The starting design was an 87-residue helical minibinder that rested its first two helices against its target, the PTS sugar transporter subunit IIB from Bacillales.

Target sequence: MKIVLCCAAGMSTSLLVSKMETASKAQNKDYTIIAVPAEQVPLEIDSTDVLLLGPQVRYLLSKFKKLGEEKNVPVDVIGSIEYGTMNGAKVLAQAESLLNNQTGKGGEKK

Starting design: SNYRENLREIYRFVLRLHRRGTRRSYLALIDLTYWFTVAVAEDRELPEDIRRFARRYKDLIARAFDRGDLDGALRLVFRYYREALAR

Modelled complex:
């Protein structure tokens, strides 16, 4: 699974990416996790499984949800508490939940 | 649930950003601290005095940043950590 974070401040998000990578490895999952600025999201979306927005770029949600619908990529915003505390485990779980709901695993008809 | 350990870890990262000494690294440590104070202020599991203190600094840092007062925002950031770590 490839998870893309869209955040405003690249240096502050490197800690969150590191914490998510640690949580992924602790669960024996080999996810690819990267952070990109908003203008690079269209370049990454074709290779992206889940797109998460930092709370500081929440205003872009409707734009990137529309792009994600075209590319079959779920898009959501990271919660303020999870982002501010750099809770990599909870952000990773959010990404997993979005992917599972996108593919219809949670009791959705197939 | 590990508020003090999280506080120390974030502060270490803030110190790394401050040592880089660039405008970008200063903006990054301010942004990181702002969102940490938001998270602390909103965490219902934390004592009210800790939450109220974080909420004060959330507002102070936001106002300094909105008026372009980078030096003021940096001073508020380090005052926040000094007081928070003393508690």

Every structure and binding effect described here was inferred by computation, and none was measured.

On binder helix 1, N6 hydrogen-bonded to the backbone of target T85, I10 lay against that same threonine, and E9 formed a salt bridge with target K19. Binder F13 met target L15, while L17 and R20 leaned on target M11.

On helix 2, A28 also touched target M11, D31 hydrogen-bonded to target S12, and L32 met target M86. Binder W35 spread across target P55, Q56, S80 and Y83. Farther along, A39 sat against target I81 and G84, and E42 reached target I81.

## Variant 1: A28→I/F36→Q

Predicted affinity fell with A28→I/F36→Q. The binder's alanine had touched target M11 and its phenylalanine had grazed target G84, but the variant could not be placed reliably. Either added bulk at 28 or added polarity at 36 might have been responsible.

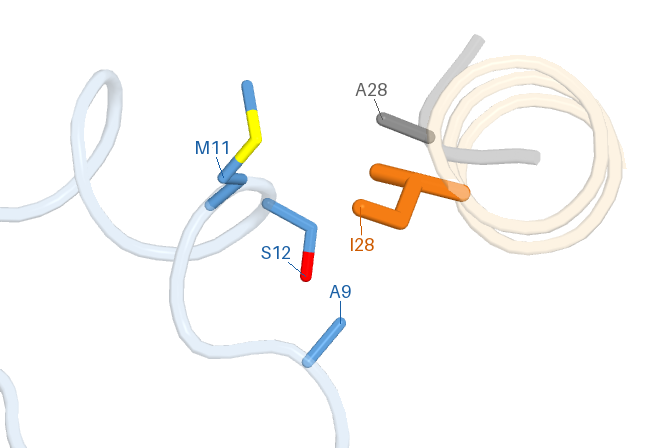
Binder A28→I beside target A9, M11 and S12, with the old side chain in gray, the new one in orange and target residues in blue. In every panel, a dashed line is a polar contact in that particular model; the text follows the consensus of the predictions, so the two can differ.

## Variant 2: L17→V/S25→K

L17→V/S25→K was expected to be a weaker binder than the start. Both positions had bordered target M11, S25 only marginally, and no dependable binding mode emerged afterward. Shortening one side chain and charging the other may have made poorer surroundings for that nonpolar methionine.

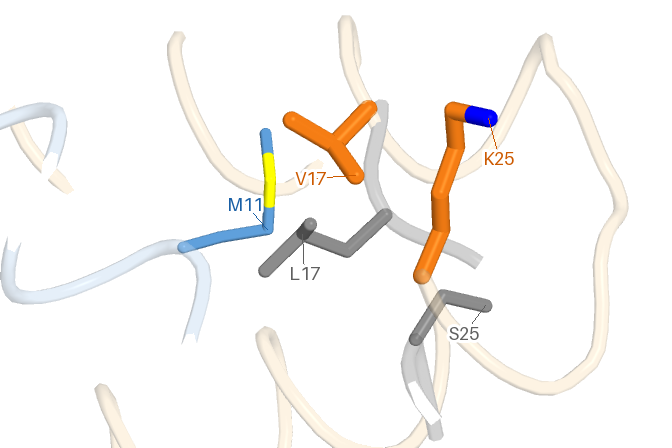
Binder L17→V/S25→K around target M11.

## Variant 3: D31→S/L32→E

For D31→S/L32→E, the predicted effect was negative. The pair replaced the binder's hydrogen-bond partner for target S12 and put a charge where leucine had met target M86. Either could have been costly, though the variant's placement was too uncertain to reveal new contacts.

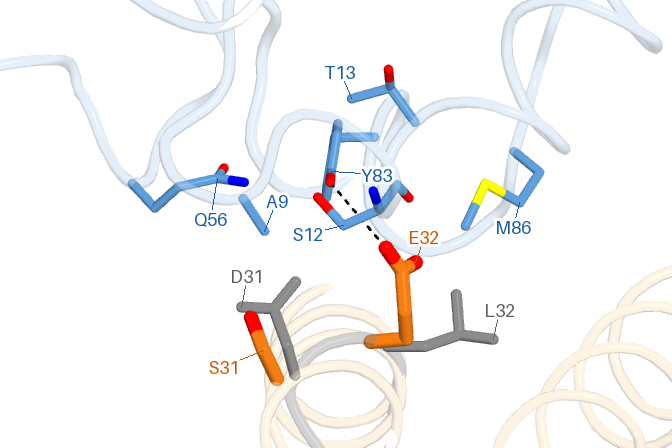
Binder D31→S/L32→E near target S12, Q56, Y83 and M86.

## Variant 4: S25→M/F36→Y

With S25→M/F36→Y, predicted affinity fell. Binder S25 and F36 had only brushed target M11 and G84, respectively. Larger side chains can close such gaps, but the model gave no trustworthy arrangement, so the contacts left the decline unexplained.

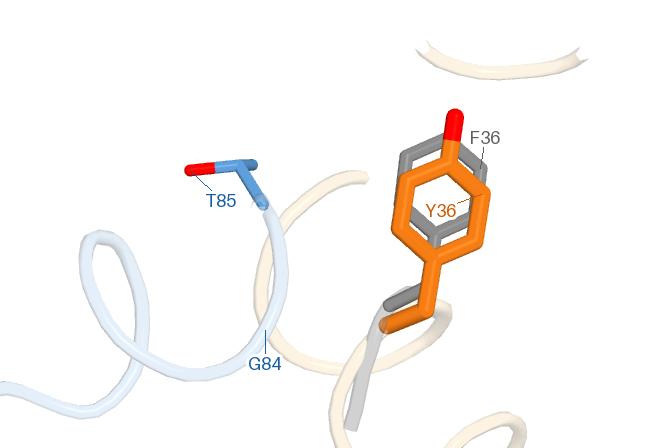
Binder F36→Y next to target G84 and T85.

## Variant 5: E9→D/A39→F

E9→D/A39→F had a negative predicted effect, and the binder's position became uncertain. Aspartate kept the charge that had paired with target K19 but had less reach. Phenylalanine may have been too large for the space alanine had occupied against target I81 and G84.

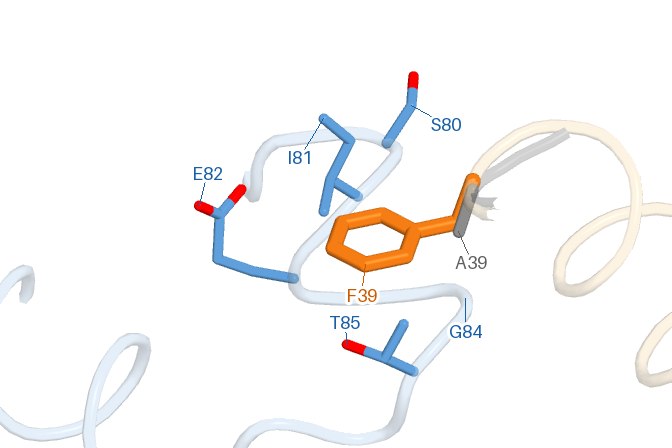
Binder A39→F, overlaid on the earlier design's pose, near target I81, G84 and T85.

## Variant 6: F13→W/L17→H

A weaker binder was expected from F13→W/L17→H. The original residues had made nonpolar contacts with target L15 and M11, whereas the variant lacked a convincing fit. A bulkier ring at 13 or a more polar one at 17 perhaps disturbed that patch.

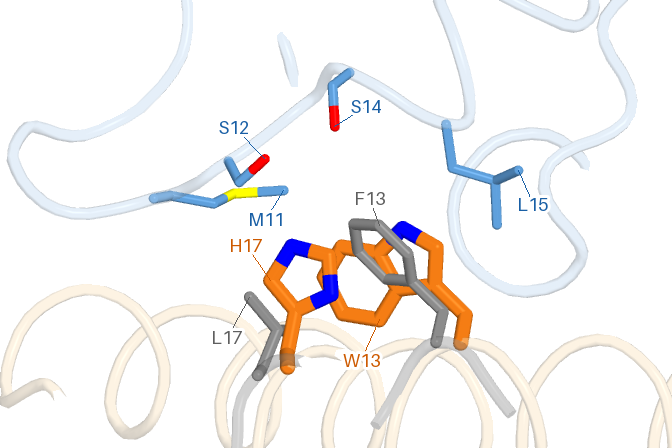
Binder F13→W/L17→H facing target M11, S12, S14 and L15.

## Variant 7: I10→V

Predicted affinity fell after the single replacement I10→V. Isoleucine had rested on target T85, and with valine the complex was no longer well defined. Losing one carbon may have loosened that packing. The starting design remained the incumbent.

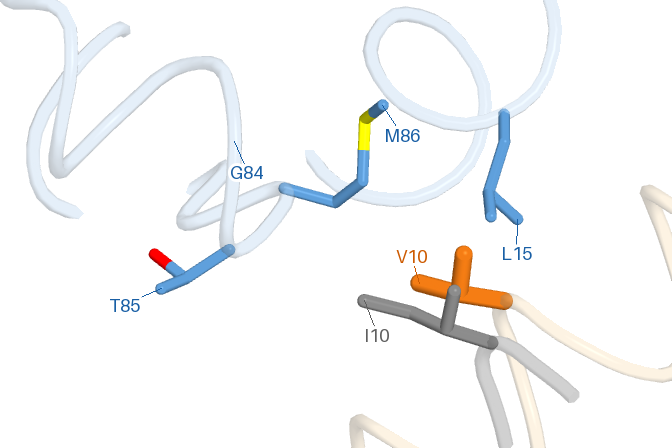
Binder I10→V among target L15, G84, T85 and M86.

## Variant 8: F36→Y/F65→R

With F36→Y/F65→R, predicted affinity rose sharply. Where binder F36 had skimmed target G84, Y36 now lay against target T85, and binder L32 gained contact with target S12. Position 65, on binder helix 3, had no lasting contact with the target before or after.

Tyrosine's ring and hydroxyl plausibly suited the partly polar threonine. However, the same replacement had accompanied a decline in variant 4, and arginine might have helped indirectly, so neither could be credited alone. Both were carried forward in the new incumbent.

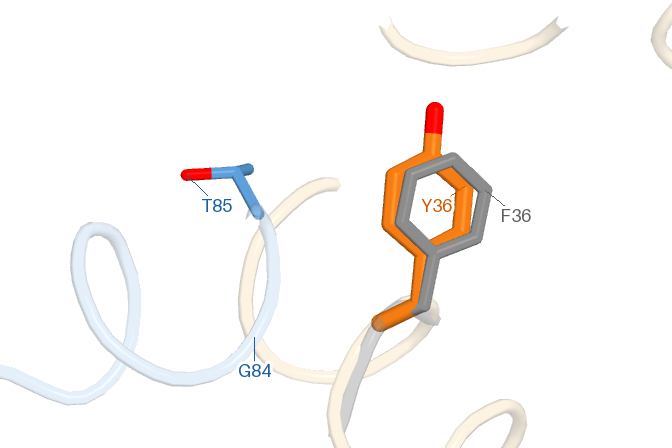
Binder F36→Y alongside target G84 and T85.

## Variant 9: A39→I

A39→I was expected to be a much weaker binder than this incumbent. Alanine had nestled against target I81 and G84, while isoleucine yielded no reliable complex. Glycine lets a neighboring helix come very close, and a branched side chain probably obstructed that approach.

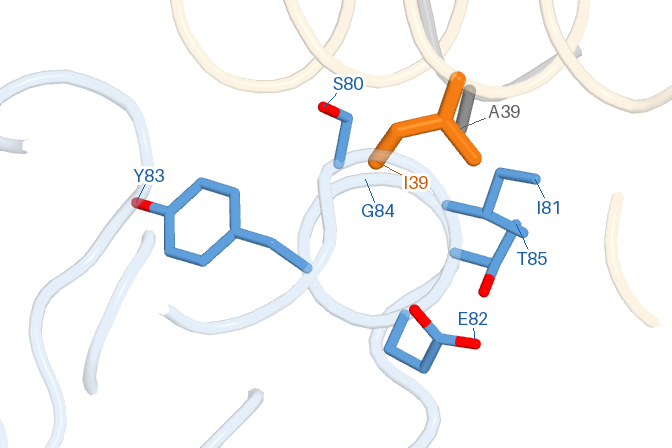
Binder A39→I, superimposed on the earlier design's pose, beside target I81, G84 and T85.

## Variant 10: D43→M

The predicted effect of D43→M was positive. This binder loop position touched target I81 both before and after, so the likely gain lay in chemistry: flexible, nonpolar methionine matched an isoleucine better than a carboxylate did. The incumbent now included M43.

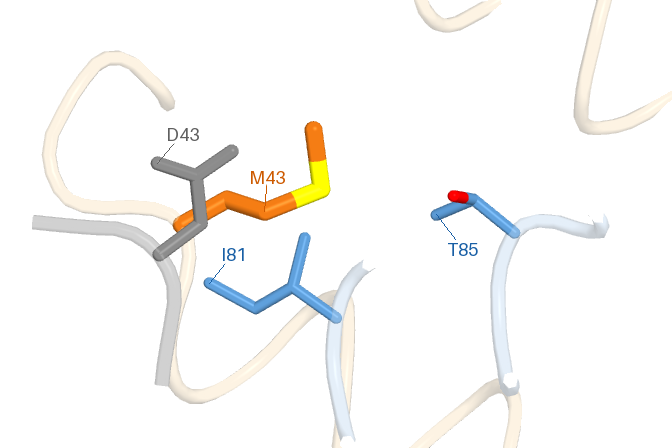
Binder D43→M with target I81 and T85.

## Variant 11: R24→V/L32→I

Predicted affinity rose with R24→V/L32→I. Binder V24 settled against target M11, which arginine had scarcely reached, and I32 kept leucine's contacts with target S12 and M86. Elsewhere in the binder, I10 gained packing against target T85, as did A28 and D31 against target S12, while L17 left target M11.

A compact nonpolar neighbor may have suited the target's methionine, but the replacements were not tested separately. Both passed into the incumbent.

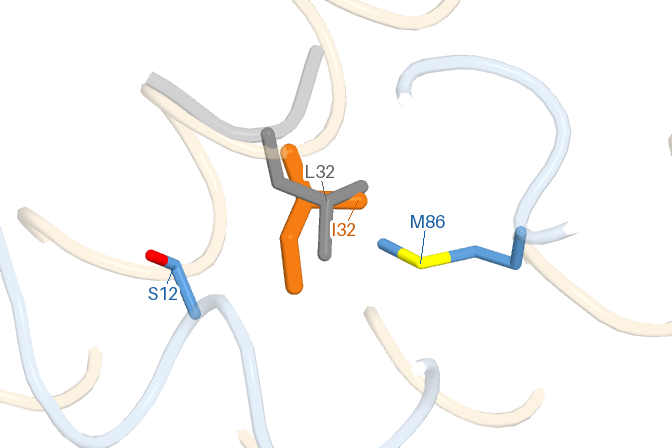
Binder L32→I by target S12 and M86.

## Variant 12: S25→I/D31→V

S25→I/D31→V had a negative predicted effect. Binder V31 still touched target S12, but its side chain could not make aspartate's hydrogen bond. Binder S25 had by now been resting on target M11; I25 lost that contact, as did R20 and V24. The loss at either site could have outweighed any benefit from greater hydrophobicity.

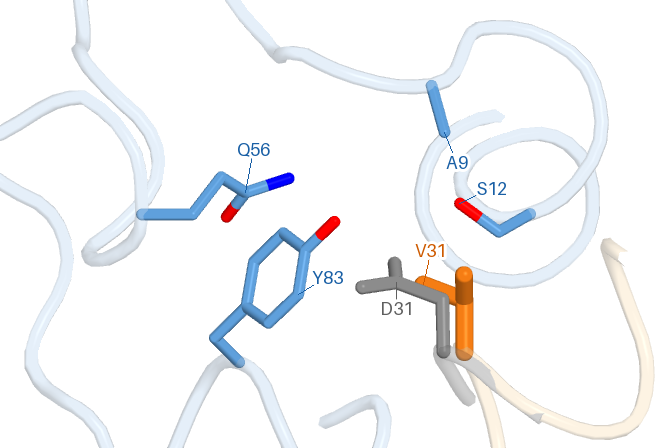
Binder D31→V near target A9, S12, Q56 and Y83.

## Variant 13: I32→S

I32→S left predicted affinity essentially unchanged. Serine only grazed target S12 and M86, where isoleucine had made fuller contact, and binder I10 parted from target T85. These losses did not explain the neutral result, which suggested that bulk at 32 was dispensable. The incumbent kept I32.

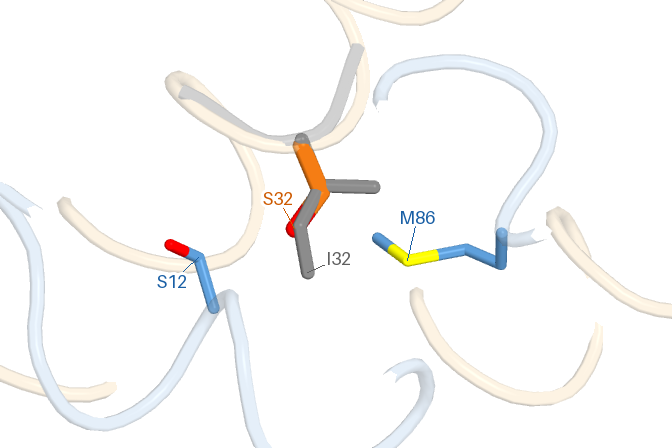
Binder I32→S beside target S12 and M86.

## Variant 14: F13→V/R20→V

F13→V/R20→V was expected to be a weaker binder. Unlike their predecessors, V13 hardly reached target L15 and V20 had no stable contact with target M11. Binder E9, I10 and V24 also lost packing against target K19, T85 and M11, respectively. One or both valines were probably too short to keep helix 1 well seated.

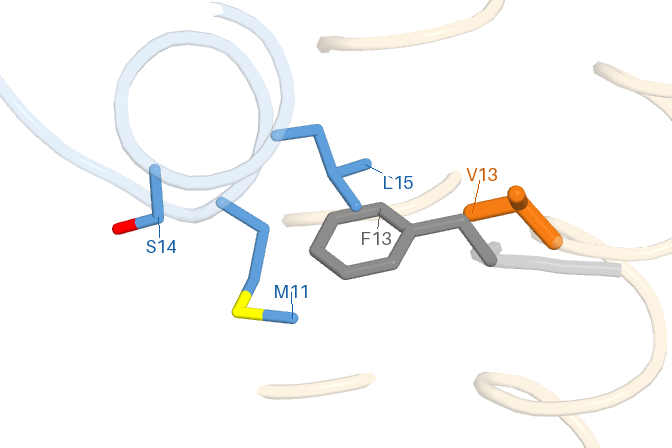
Binder F13→V opposite target M11, S14 and L15.

## Variant 15: A39→L

Predicted affinity fell steeply with A39→L. Alanine's close fit against target I81 and G84 gave way to an unresolved binding mode. Leucine branches farther from the backbone than isoleucine, so their similar outcomes pointed to size as the shared problem.

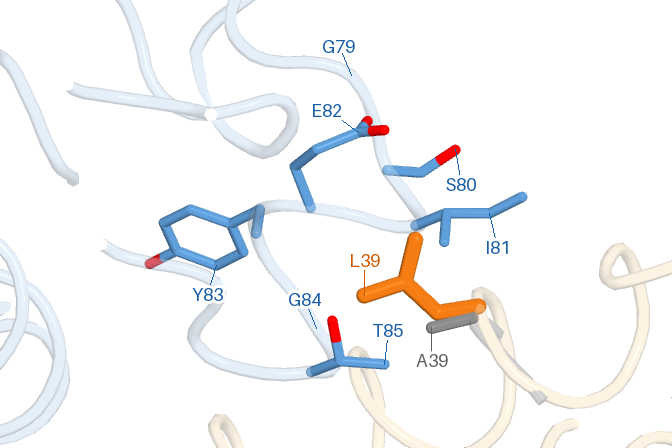
Binder A39→L, laid over the earlier design's pose, with target I81, G84 and T85.

## Variant 16: A39→S

For A39→S, the predicted effect was strongly negative. Serine retained alanine's contacts with target I81 and G84, so contacts alone did not account for the drop. A plausible cause was the cost of burying a hydroxyl without a hydrogen-bond partner, implying that the site favored nonpolar character as well as small size.

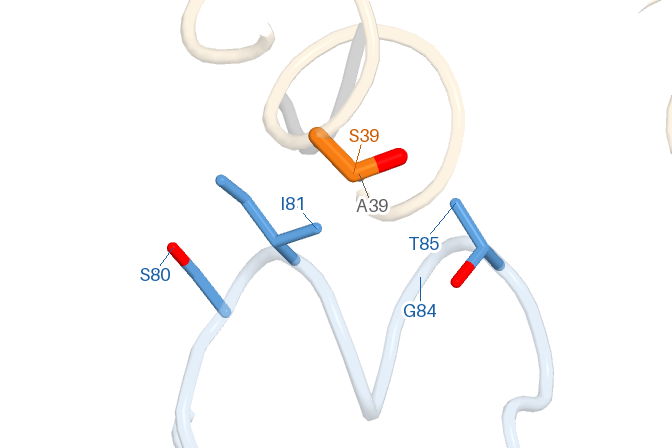
Binder A39→S near target S80, I81, G84 and T85.

## The resulting design

The best design overall was variant 11, which carried R24→V/L32→I/F36→Y/D43→M/F65→R relative to the start. It was expected to be a much stronger binder than the starting design, and its interface was modelled with confidence.

Final sequence: SNYRENLREIYRFVLRLHRRGTRVSYLALIDITYWYTVAVAEMRELPEDIRRFARRYKDLIARARDRGDLDGALRLVFRYYREALAR

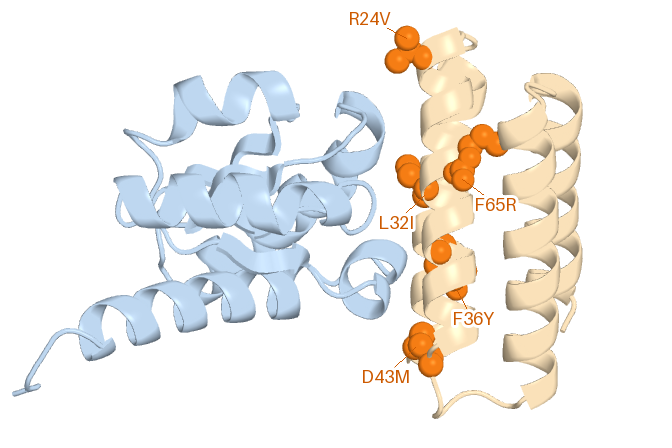
The whole final complex, with the target in pale blue, the binder in pale orange and side chains that differ from the start as orange spheres.

The predictions most clearly favored a small, nonpolar residue at binder position 39, facing target I81 and G84; alanine outperformed every alternative tried. Nearby, they preferred methionine to aspartate at 43, against target I81. Binder Y36 on target T85 was favored together with R65, and V24 on target M11 together with I32, although position 32 also tolerated serine.

The favored interface retained binder I10 against target T85 and M86. Paired replacements gave less direct support for aromatic F13 on target L15, long R20 and small S25 and A28 around target M11, and the polar links from D31 to target S12 and E9 to target K19. Binder N6, W35 and E42 also carried contacts but were never varied. Overall, the predictions argued against shortening the contact residues of helix 1, giving up the hydrogen bond to target S12 and, above all, adding bulk or polarity at binder position 39.